The target was an anti-sigma factor antagonist from Micromonosporaceae.

Target sequence: MTDHSLTVTTRAVGERVAVLTVSGEIDRASREVLATAAADVLEQGRHRLVLDLTGLEFCDSSGLSLFVELHRRTLALAGGLRLGGARPLVATVILATSLDRLLRLHPTADAAVDAALRDD

Starting minibinder sequence: PRRRRIYVFVVVDEDGNYSAVAVDEEGNIVAKKSSDGGEYDEVKESIEVELDADDDDELYEKAYEAIEEYLQ

Here is the predicted structure of the unmutated complex.
């Protein structure tokens, strides 16, 4: 029932992909939950990240900034970031601002995973 | 006759090009304003405004004004 709660769970796919399933709302107070989970999987050597956003109800600018930061960080590690299942508000903002130049959107997390497995 | 919650997001690049969008809670674009071109890579702090509007034209006008105030 906390409107600012964020839950992130992770699962490994193959040797190089981690899927982070995000539920709740991302704002300045909650973004650290995702940032920490992402840092952990990157330190484990999984540099191809998929964010499953199907459960993400809201994302403010601090969340979008984190997505951009994760894009840059994964690229620097010869990996990549993909977003799957973004709801209309988040998808619209990314597309309408042309931030999709950096943030790769997929209709579902499964589509994003398939693409991440084929990178290279 | 509706009070609407509108979010304004702005992205910029290092040359000062920008793209701004006002969206409602359902993800509908209410208003947009952007400079020409740009390789946006920085997300500015978004704002939330509550706007009273009787129809879509009035909502557009108020949301566009909110974008312009943000960009000043």
């Amino acid at each position: 029932m906390t409107d600012h709660s964020l839950t992130v769970t992770t699962r490994a796919v193959g040797e190089r992909v981690a899927v982070l399933t995000v539920s709740g709302e991302i704002d300045r107070a909650s973004r650290e939950v995702l940032a920490t989970a992402a840092a952990d999987v990157l330190e484990q050597g999984r540099h191809r990240l998929v964010l499953d956003l199907t459960g993400l109800e809201f994302c403010d600018s601090s969340g979008l900034s984190l997505f951009v930061e994760l894009h840059r960080r994964t690229l620097a590690l010869a990996g990549g970031l993909r977003l799957g299942g973004a709801r209309p508000l988040v998808a619209t903002v990314i597309l309408a601002t042309s931030l999709d130049r950096l943030l790769r959107l997929h209709p579902t997390a499964d589509a994003a995973v398939d693409a991440a497995l084929r990178d290279d | 006759p509706r009070r609407r919650r509108i979010y304004v997001f702005v992205v910029v690049d290092e040359d000062g090009n920008y793209s701004a969008v006002a969206v409602d809670e359902e993800g509908n674009i209410v208003a947009k304003k952007s400079s020409d071109g740009g390789e946006y890579d920085e997300v500015k702090e978004s704002i939330e405004v509550e706007l009273d509007a009787d129809d879509d034209d009035e909502l557009y006008e108020k949301a566009y004004e909110a974008i312009e105030e943000y960009l000043q």

All structures described here were computed, and the effects on binding are predictions that have not been tested by experiment.

The first mutant carried p.Ser34Leu, in the binder's third strand, where serine had made no steady contact with the target. The mutation was predicted to diminish binding greatly. Leucine only grazed target Ala96, while binder Val43 shifted from target Ser65 toward Leu99 and binder Ser46 lost a hydrogen bond to target Ser61. The larger side chain may have disturbed the seating of the sheet while burying little surface itself.

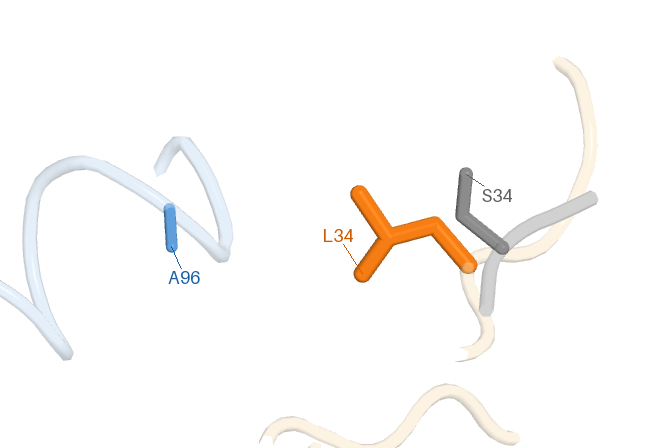
The p.Ser34Leu mutation beside target Ala96, with the old side chain in gray, the new one in orange and the target in blue. These views use one predicted model apiece and draw its polar contacts as dashes; the text counts only contacts that most of the models share.

In the fourth strand, p.Glu45Asp shortened an acidic side chain that had brushed target Arg28 and Ser61. This was predicted to be helpful, and the mutant became the parent sequence. Aspartate retained only the light contact with Ser61, but binder Phe9 now also lay against target Cys59 and Ser61. The shorter residue perhaps let this part of the binder settle closer.

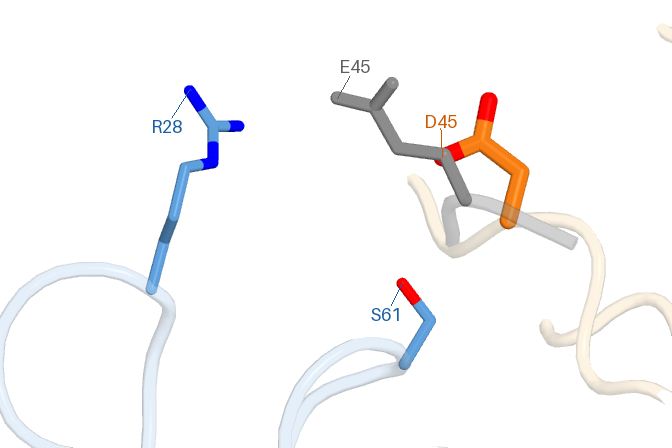
The p.Glu45Asp mutation with target Arg28 and Ser61.

The next mutant combined p.Val21Ala, p.Glu39Phe and p.Asp41Glu. Binder Val21 had rested on target Ala96 and Thr97, Glu39 had lain against target Arg101 and bonded to it through its backbone, and Asp41 had held target Arg72 by a salt bridge and a backbone hydrogen bond. Together, the mutations were predicted to be very harmful. Glu41 preserved the links to Arg72, but Ala21 no longer reached Thr97, and the backbone bonds from binder positions 39 and 40 to Arg101 disappeared. These losses were plausible causes, although no single mutation could be blamed.

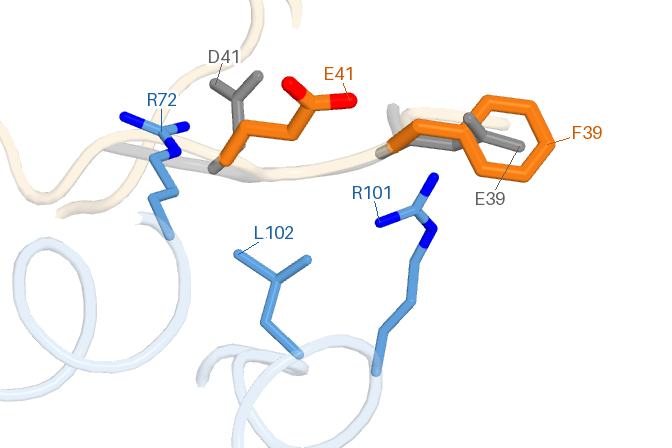
The p.Asp41Glu and p.Glu39Phe mutations with target Arg72, Arg101 and Leu102.

The mutations p.Gly27Phe, p.Val43Lys and p.Ser46Leu were then made together. In the binder, the Gly27 backbone had bonded to target Thr92, Val43 had sat against the target helix at Ser61, Leu64 and Ser65, and Ser46 had formed hydrogen bonds with Ser61. A steep fall in binding was predicted, and the complex could not be modeled reliably. Crowding at position 27, a charge beside Leu64 and removal of the serine hydroxyl could each have contributed.

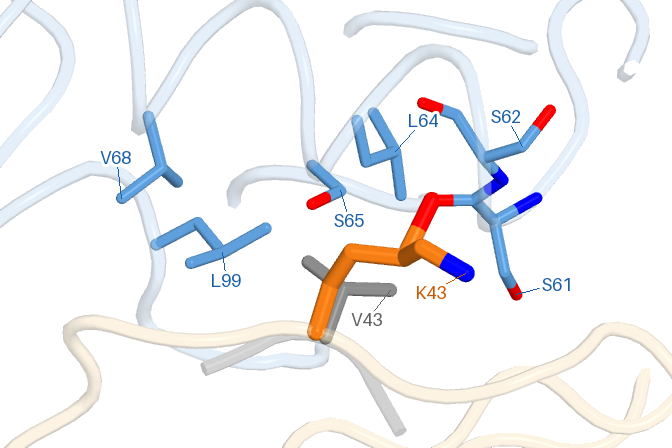
The p.Val43Lys mutation with target Ser61, Leu64, Ser65, Val68 and Leu99.

With p.Val11Ile, one methyl group was added to a first-strand residue that had nestled against target Thr97 and Leu99. The mutation was predicted to diminish binding sharply. Isoleucine touched the same residues, and binder Glu39 lost its backbone bond to target Arg101. The contacts hardly explained so large an effect, though the space may have been too tight for anything beyond valine.

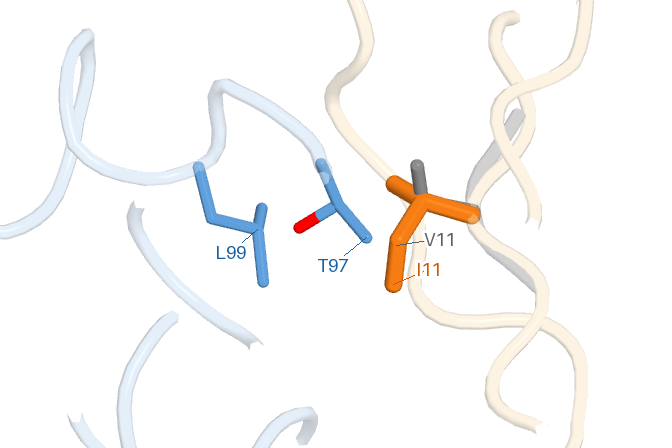
The p.Val11Ile mutation with target Thr97 and Leu99.

The p.Asp41Trp mutation placed a large aromatic ring where the binder had made its salt bridge and backbone bond to target Arg72. It was predicted to be strongly harmful. Tryptophan skimmed the target from Val68 and Arg72 across to Leu102 without settling firmly, and binder Glu39 came away from target Arg101. Scattered light contacts apparently could not replace a charge pair.

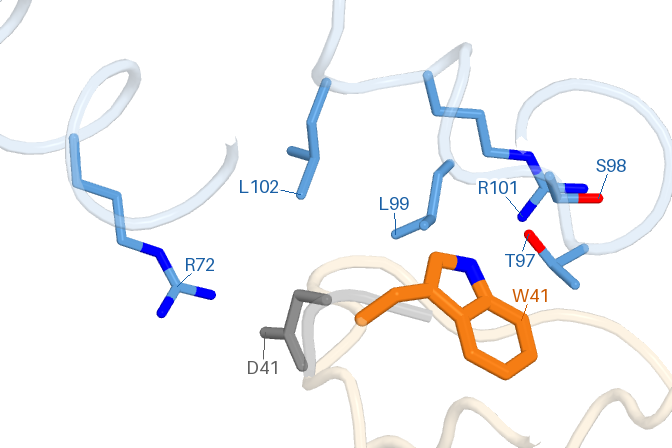
The p.Asp41Trp mutation with target Arg72, Thr97, Leu99, Arg101 and Leu102.

Another mutant brought together p.Phe9Tyr, p.Gly27Ala and p.Ile29Val. Binder Phe9, in the first strand, had contacted target Cys59, Asp60, Ser61, Leu64, Leu89 and Val93. In a binder loop, Gly27 had bonded to target Thr92 and Ile29 had leaned on it. The combination was predicted to boost binding, and all three mutations passed into the parent sequence.

Tyr9 remained against Asp60, Leu64 and Val93 and formed a hydrogen bond to the Cys59 backbone. Ala27 kept the Thr92 bond and added contact with target Pro88, while Val29 touched Thr92 and Ala96 only lightly and binder Val23 moved onto Thr92. A hydroxyl suits a ring that ends near exposed backbone, and a methyl group suits a proline surface, but the contribution of each mutation remained unresolved.

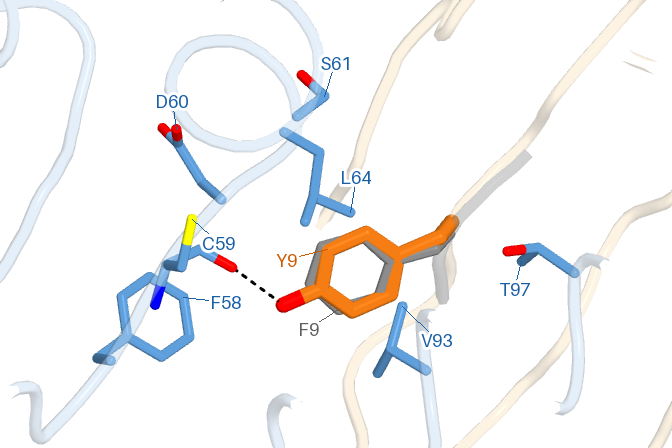
The p.Phe9Tyr mutation with target Cys59, Asp60, Leu64 and Val93.

In the third strand, p.Lys32Arg exchanged one basic residue for another at a position that had hydrogen-bonded to the backbone of target Ala96. The exchange was predicted to be harmless, with no clear gain, and was not kept. Arginine made the same bond, and binder Glu39 gained a salt bridge to target Arg101. Either long donor side chain seemed able to reach the Ala96 carbonyl.

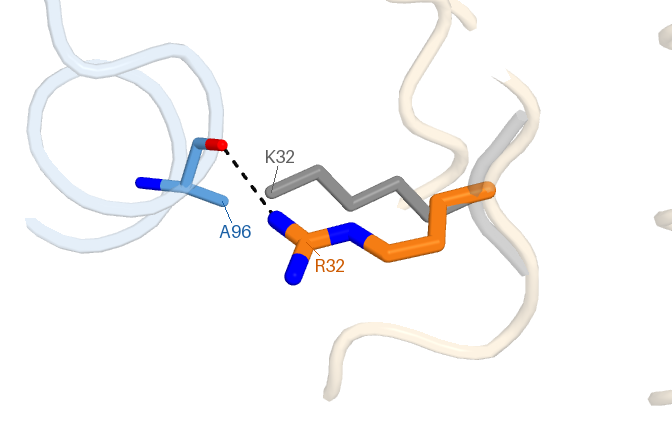
The p.Lys32Arg mutation with target Ala96.

Binder position 45, where aspartate had lightly touched target Ser61, was revisited with p.Asp45Tyr. The prediction was for diminished binding. Tyrosine likewise only brushed Ser61, and binder Val23 lost contact with target Thr92. Since aspartate also outperformed glutamate, a short side chain seemed preferable here, although the direct contacts did not show why.

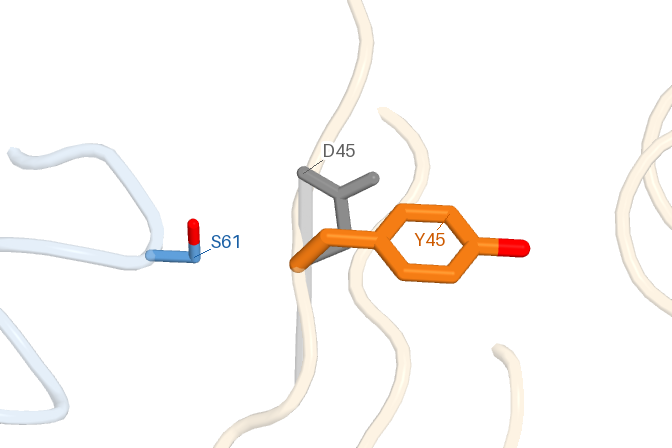
The p.Asp45Tyr mutation with target Ser61.

The following mutant contained p.Glu25Lys, p.Lys32Arg and p.Ser34Leu. Of the binder residues replaced, only Lys32 had steadily engaged the target, at the Ala96 backbone. This set was predicted to be very harmful. Arg32 kept that bond and lay against Ala96, while Lys25 and Leu34 found no lasting partners. Binder Tyr7 lost target Leu89, and Val23 lost target Thr92. The earlier single mutants made Leu34 the leading suspect, though the charge reversal at position 25 could also have mattered.

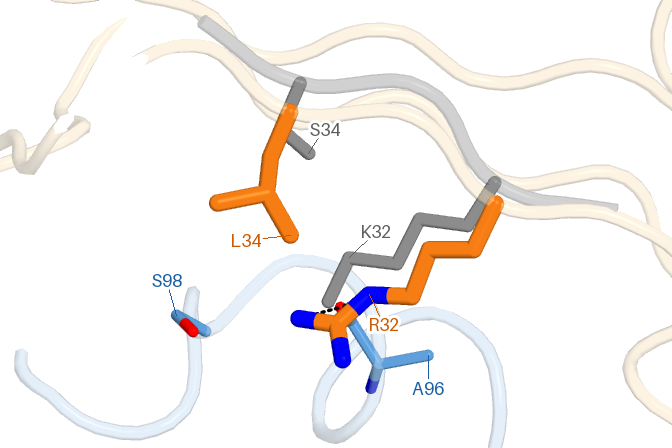
The p.Lys32Arg and p.Ser34Leu mutations with target Ala96 and Ser98.

Next, p.Lys32Arg and p.Ser34Leu were joined by p.Tyr7Phe. Binder Tyr7 had rested on target Phe58 and Leu89, Lys32 had bonded to target Ala96, and Ser34 had lacked a steady partner. The mutant was predicted to diminish binding severely. Phe7 and Arg32 preserved their predecessors' contacts, Leu34 grazed Ala96, and binder Glu39 lost its backbone bond to target Arg101. Leu34 was again the likeliest cause, possibly through an effect on the binder's own sheet.

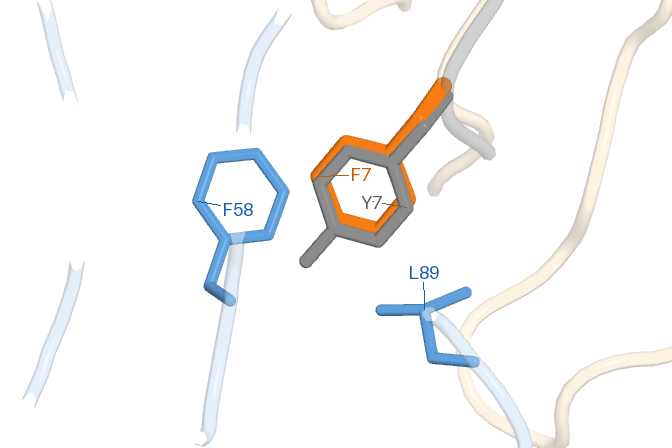
The p.Tyr7Phe mutation with target Phe58 and Leu89.

The p.Asp41Phe mutation put a smaller aromatic than tryptophan in place of the binder aspartate that had paired with target Arg72. It was predicted to do considerable harm. Phenylalanine lost the links to Arg72 and made only glancing contact with target Thr97, Leu99 and Leu102, while binder Tyr40 lost its backbone bond to target Arg101. Neither ring compensated for the acid, which suggested that the salt bridge helped position the neighboring loop.

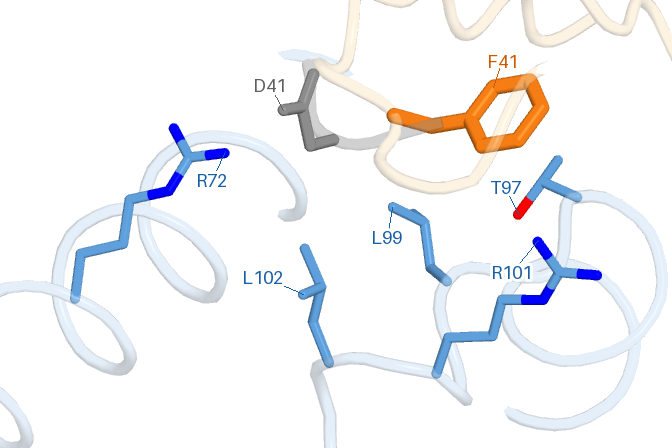
The p.Asp41Phe mutation with target Arg72, Thr97, Leu99, Arg101 and Leu102.

A further mutant combined p.Tyr7Phe with p.Ile47Glu, in the fourth strand, and p.Tyr70Ala, in the binder's helix. Tyr7 had contacted target Phe58 and Leu89, whereas the other two had no steady target contact. The combination was predicted to be harmful. Phe7 kept its partners and the other positions stayed out of the interface, yet binder Val23 lost target Val93 and Tyr40 lost its bond to target Arg101. Replacing two large hydrophobic residues may have loosened the binder's fold, though a cost from removing the Tyr7 hydroxyl could not be excluded.

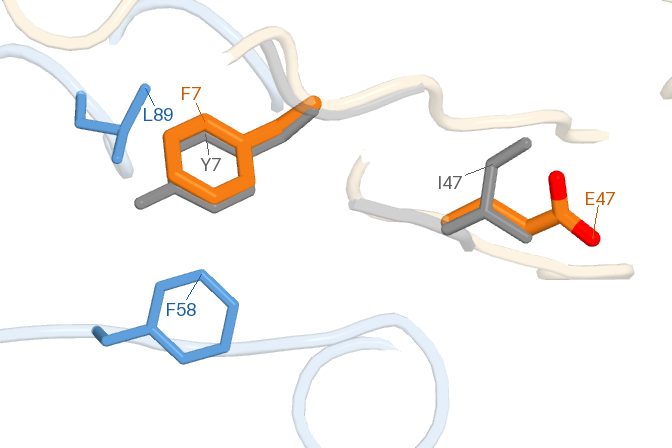
The p.Tyr7Phe and p.Ile47Glu mutations with target Phe58 and Leu89.

The p.Ala27Asn mutation altered the binder loop residue that had touched target Pro88 and bonded through its backbone to Thr92. Binding was predicted to be greatly diminished. Asparagine lay against Pro88 and Leu89, but the Thr92 bond was gone. Binder Tyr7 and Val23 both lost Leu89, and Val23 also lost Thr92. The larger, polar side chain probably displaced its neighbors from this target helix.

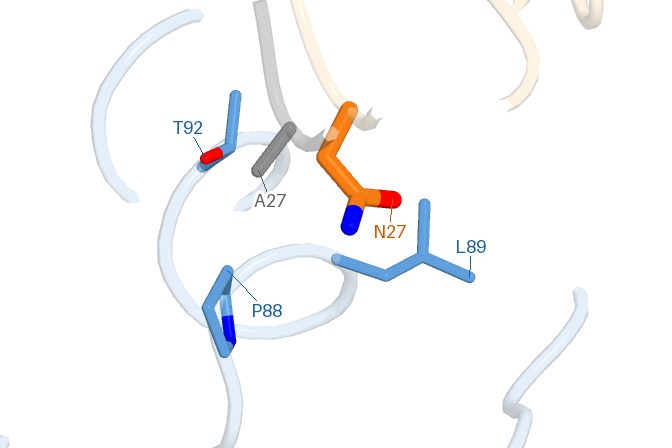
The p.Ala27Asn mutation with target Pro88, Leu89 and Thr92.

The mutations p.Tyr7Val, p.Val21Gln and p.Val23Ala changed the face of the binder's first two strands. Tyr7 had covered target Phe58 and Leu89, Val21 had met Ala96 and Thr97, and Val23 had met Leu89, Thr92 and Val93. They were predicted to be highly harmful, and no dependable bound arrangement emerged. Shrinking two side chains and making another polar presumably removed too much of the hydrophobic surface.

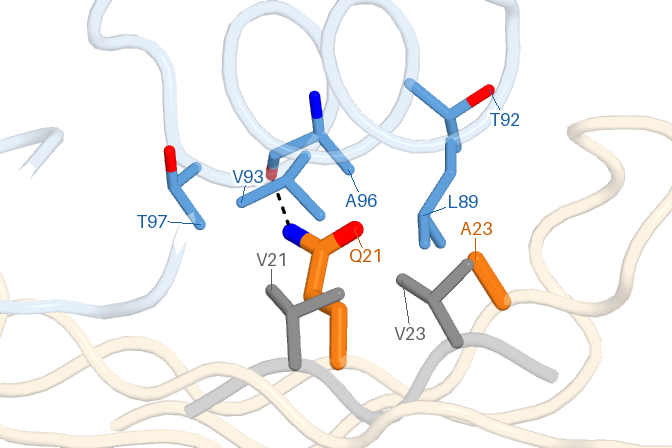
The p.Val21Gln and p.Val23Ala mutations with target Leu89, Thr92, Val93, Ala96 and Thr97.

Nearby, p.Tyr9Met, p.Val23Glu and p.Ala27Val were introduced together. Binder Tyr9 had bonded to target Cys59 and touched Asp60, Leu64 and Val93, while Val23 and Ala27 had lined the target helix from Pro88 to Val93. This mutant was predicted to diminish binding drastically, and its placement on the target was uncertain. Burying glutamate against nonpolar residues would be costly, but loss of the ring or branching at position 27 might have been equally responsible.

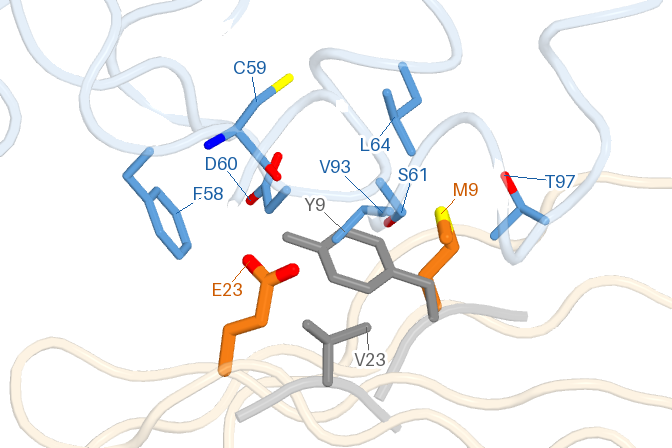
The p.Tyr9Met and p.Val23Glu mutations with target Cys59, Asp60, Leu64 and Val93.

The next combination was p.Asp24Ala, p.Ala27Ser and p.Ser46Val. Binder Asp24 had brushed target Leu89, Ala27 had engaged Pro88 and Thr92, and Ser46 had hydrogen-bonded to both the side chain and backbone of Ser61. The predicted harm was large. Ala24 made no steady contact, and Ser27 stayed on Pro88 but traded the Thr92 bond for one to the Leu89 backbone. Val46 touched Asp60 and Ser61 without hydrogen bonding, and binder Val23 left Thr92 and Val93. Loss of the polar anchor at Ser61 was a reasonable explanation, though it was not isolated.

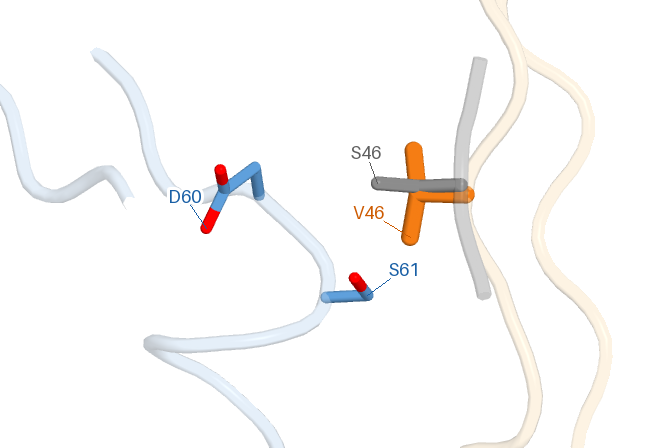
The p.Ser46Val mutation with target Asp60 and Ser61.

Another mutant carried p.Tyr40Phe, p.Asp41Thr and p.Ile47Asp. The binder's Tyr40 backbone had bonded to target Arg101, Asp41 had paired with target Arg72, and Ile47 had made no steady contact. These mutations were predicted to diminish binding substantially. Thr41 retained the backbone bond to Arg72 but could not form the salt bridge, and Asp47 remained out of contact. Phe40 only skimmed the target around Thr97 to Leu102, and neither it nor binder Glu39 bonded to Arg101. A weaker hold on both arginines probably contributed, perhaps alongside a less stable fold.

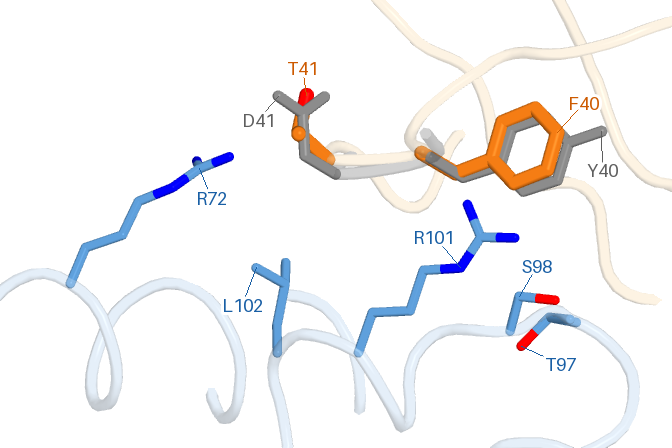
The p.Tyr40Phe and p.Asp41Thr mutations with target Arg72, Thr97, Ser98, Arg101 and Leu102.

The p.Tyr9Val mutation removed the binder ring that had bonded to the target Cys59 backbone and lain against Asp60, Leu64 and Val93. It was predicted to be very harmful. Valine reached only Val93. It was apparently too short to span the space between the target's loop and helices, which both phenylalanine and tyrosine had filled.

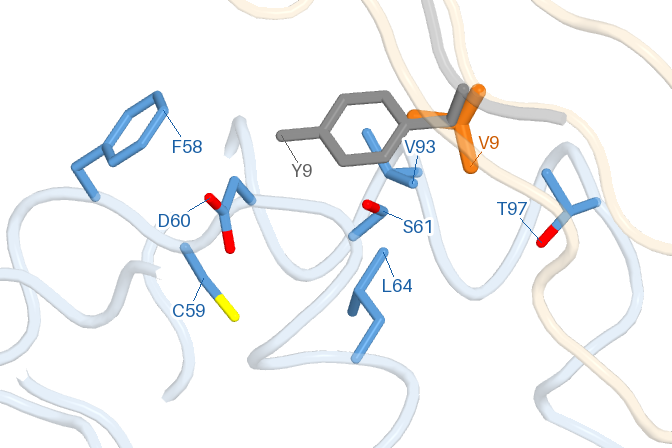
The p.Tyr9Val mutation with target Cys59, Asp60, Leu64 and Val93.

The best design therefore carried p.Phe9Tyr, p.Gly27Ala, p.Ile29Val and p.Glu45Asp. It was predicted to bind far better than the starting design, and its interface was modeled with confidence.

Final minibinder sequence: PRRRRIYVYVVVDEDGNYSAVAVDEEANVVAKKSSDGGEYDEVKDSIEVELDADDDDELYEKAYEAIEEYLQ

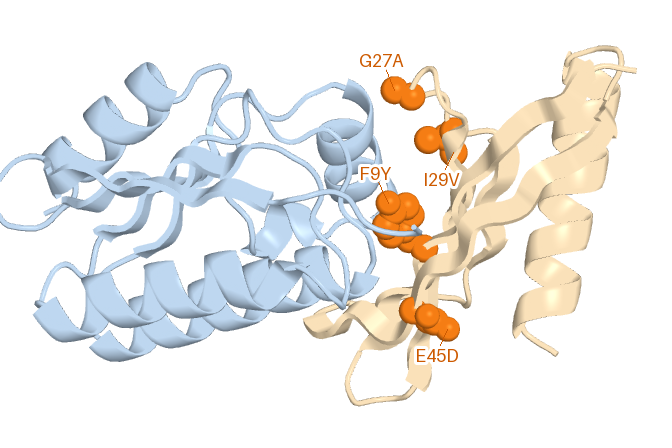
The whole final complex, with the target in pale blue, the binder in pale orange and the side chains that differ from the start as orange spheres.

Overall, the predictions favored a closely fitted hydrophobic sheet with polar anchors at its edges. Binder position 9 called for an aromatic ring against target Leu64 and Val93, with tyrosine also bonding to Cys59. Tyr7 covered target Phe58 and Leu89, while valines at binder positions 11, 21, 23 and 43 matched the target's helices. Position 27 suited a very small residue that preserved the backbone bond to target Thr92. At the edges, the favored design had aspartate at position 41 facing target Arg72, the backbone of positions 39 and 40 bonded to target Arg101, serine at 46 against target Ser61, and lysine or arginine at 32 reaching target Ala96.

The predictions disfavored added bulk at binder positions 11, 27, 34 and 45, loss of the acid at 41, and loss of the ring at 9. On the less direct evidence of combined mutants, they also argued against shrinking the central valines or making them polar, removing the hydroxyl at 46, and stripping hydrophobic residues that may support the binder's fold.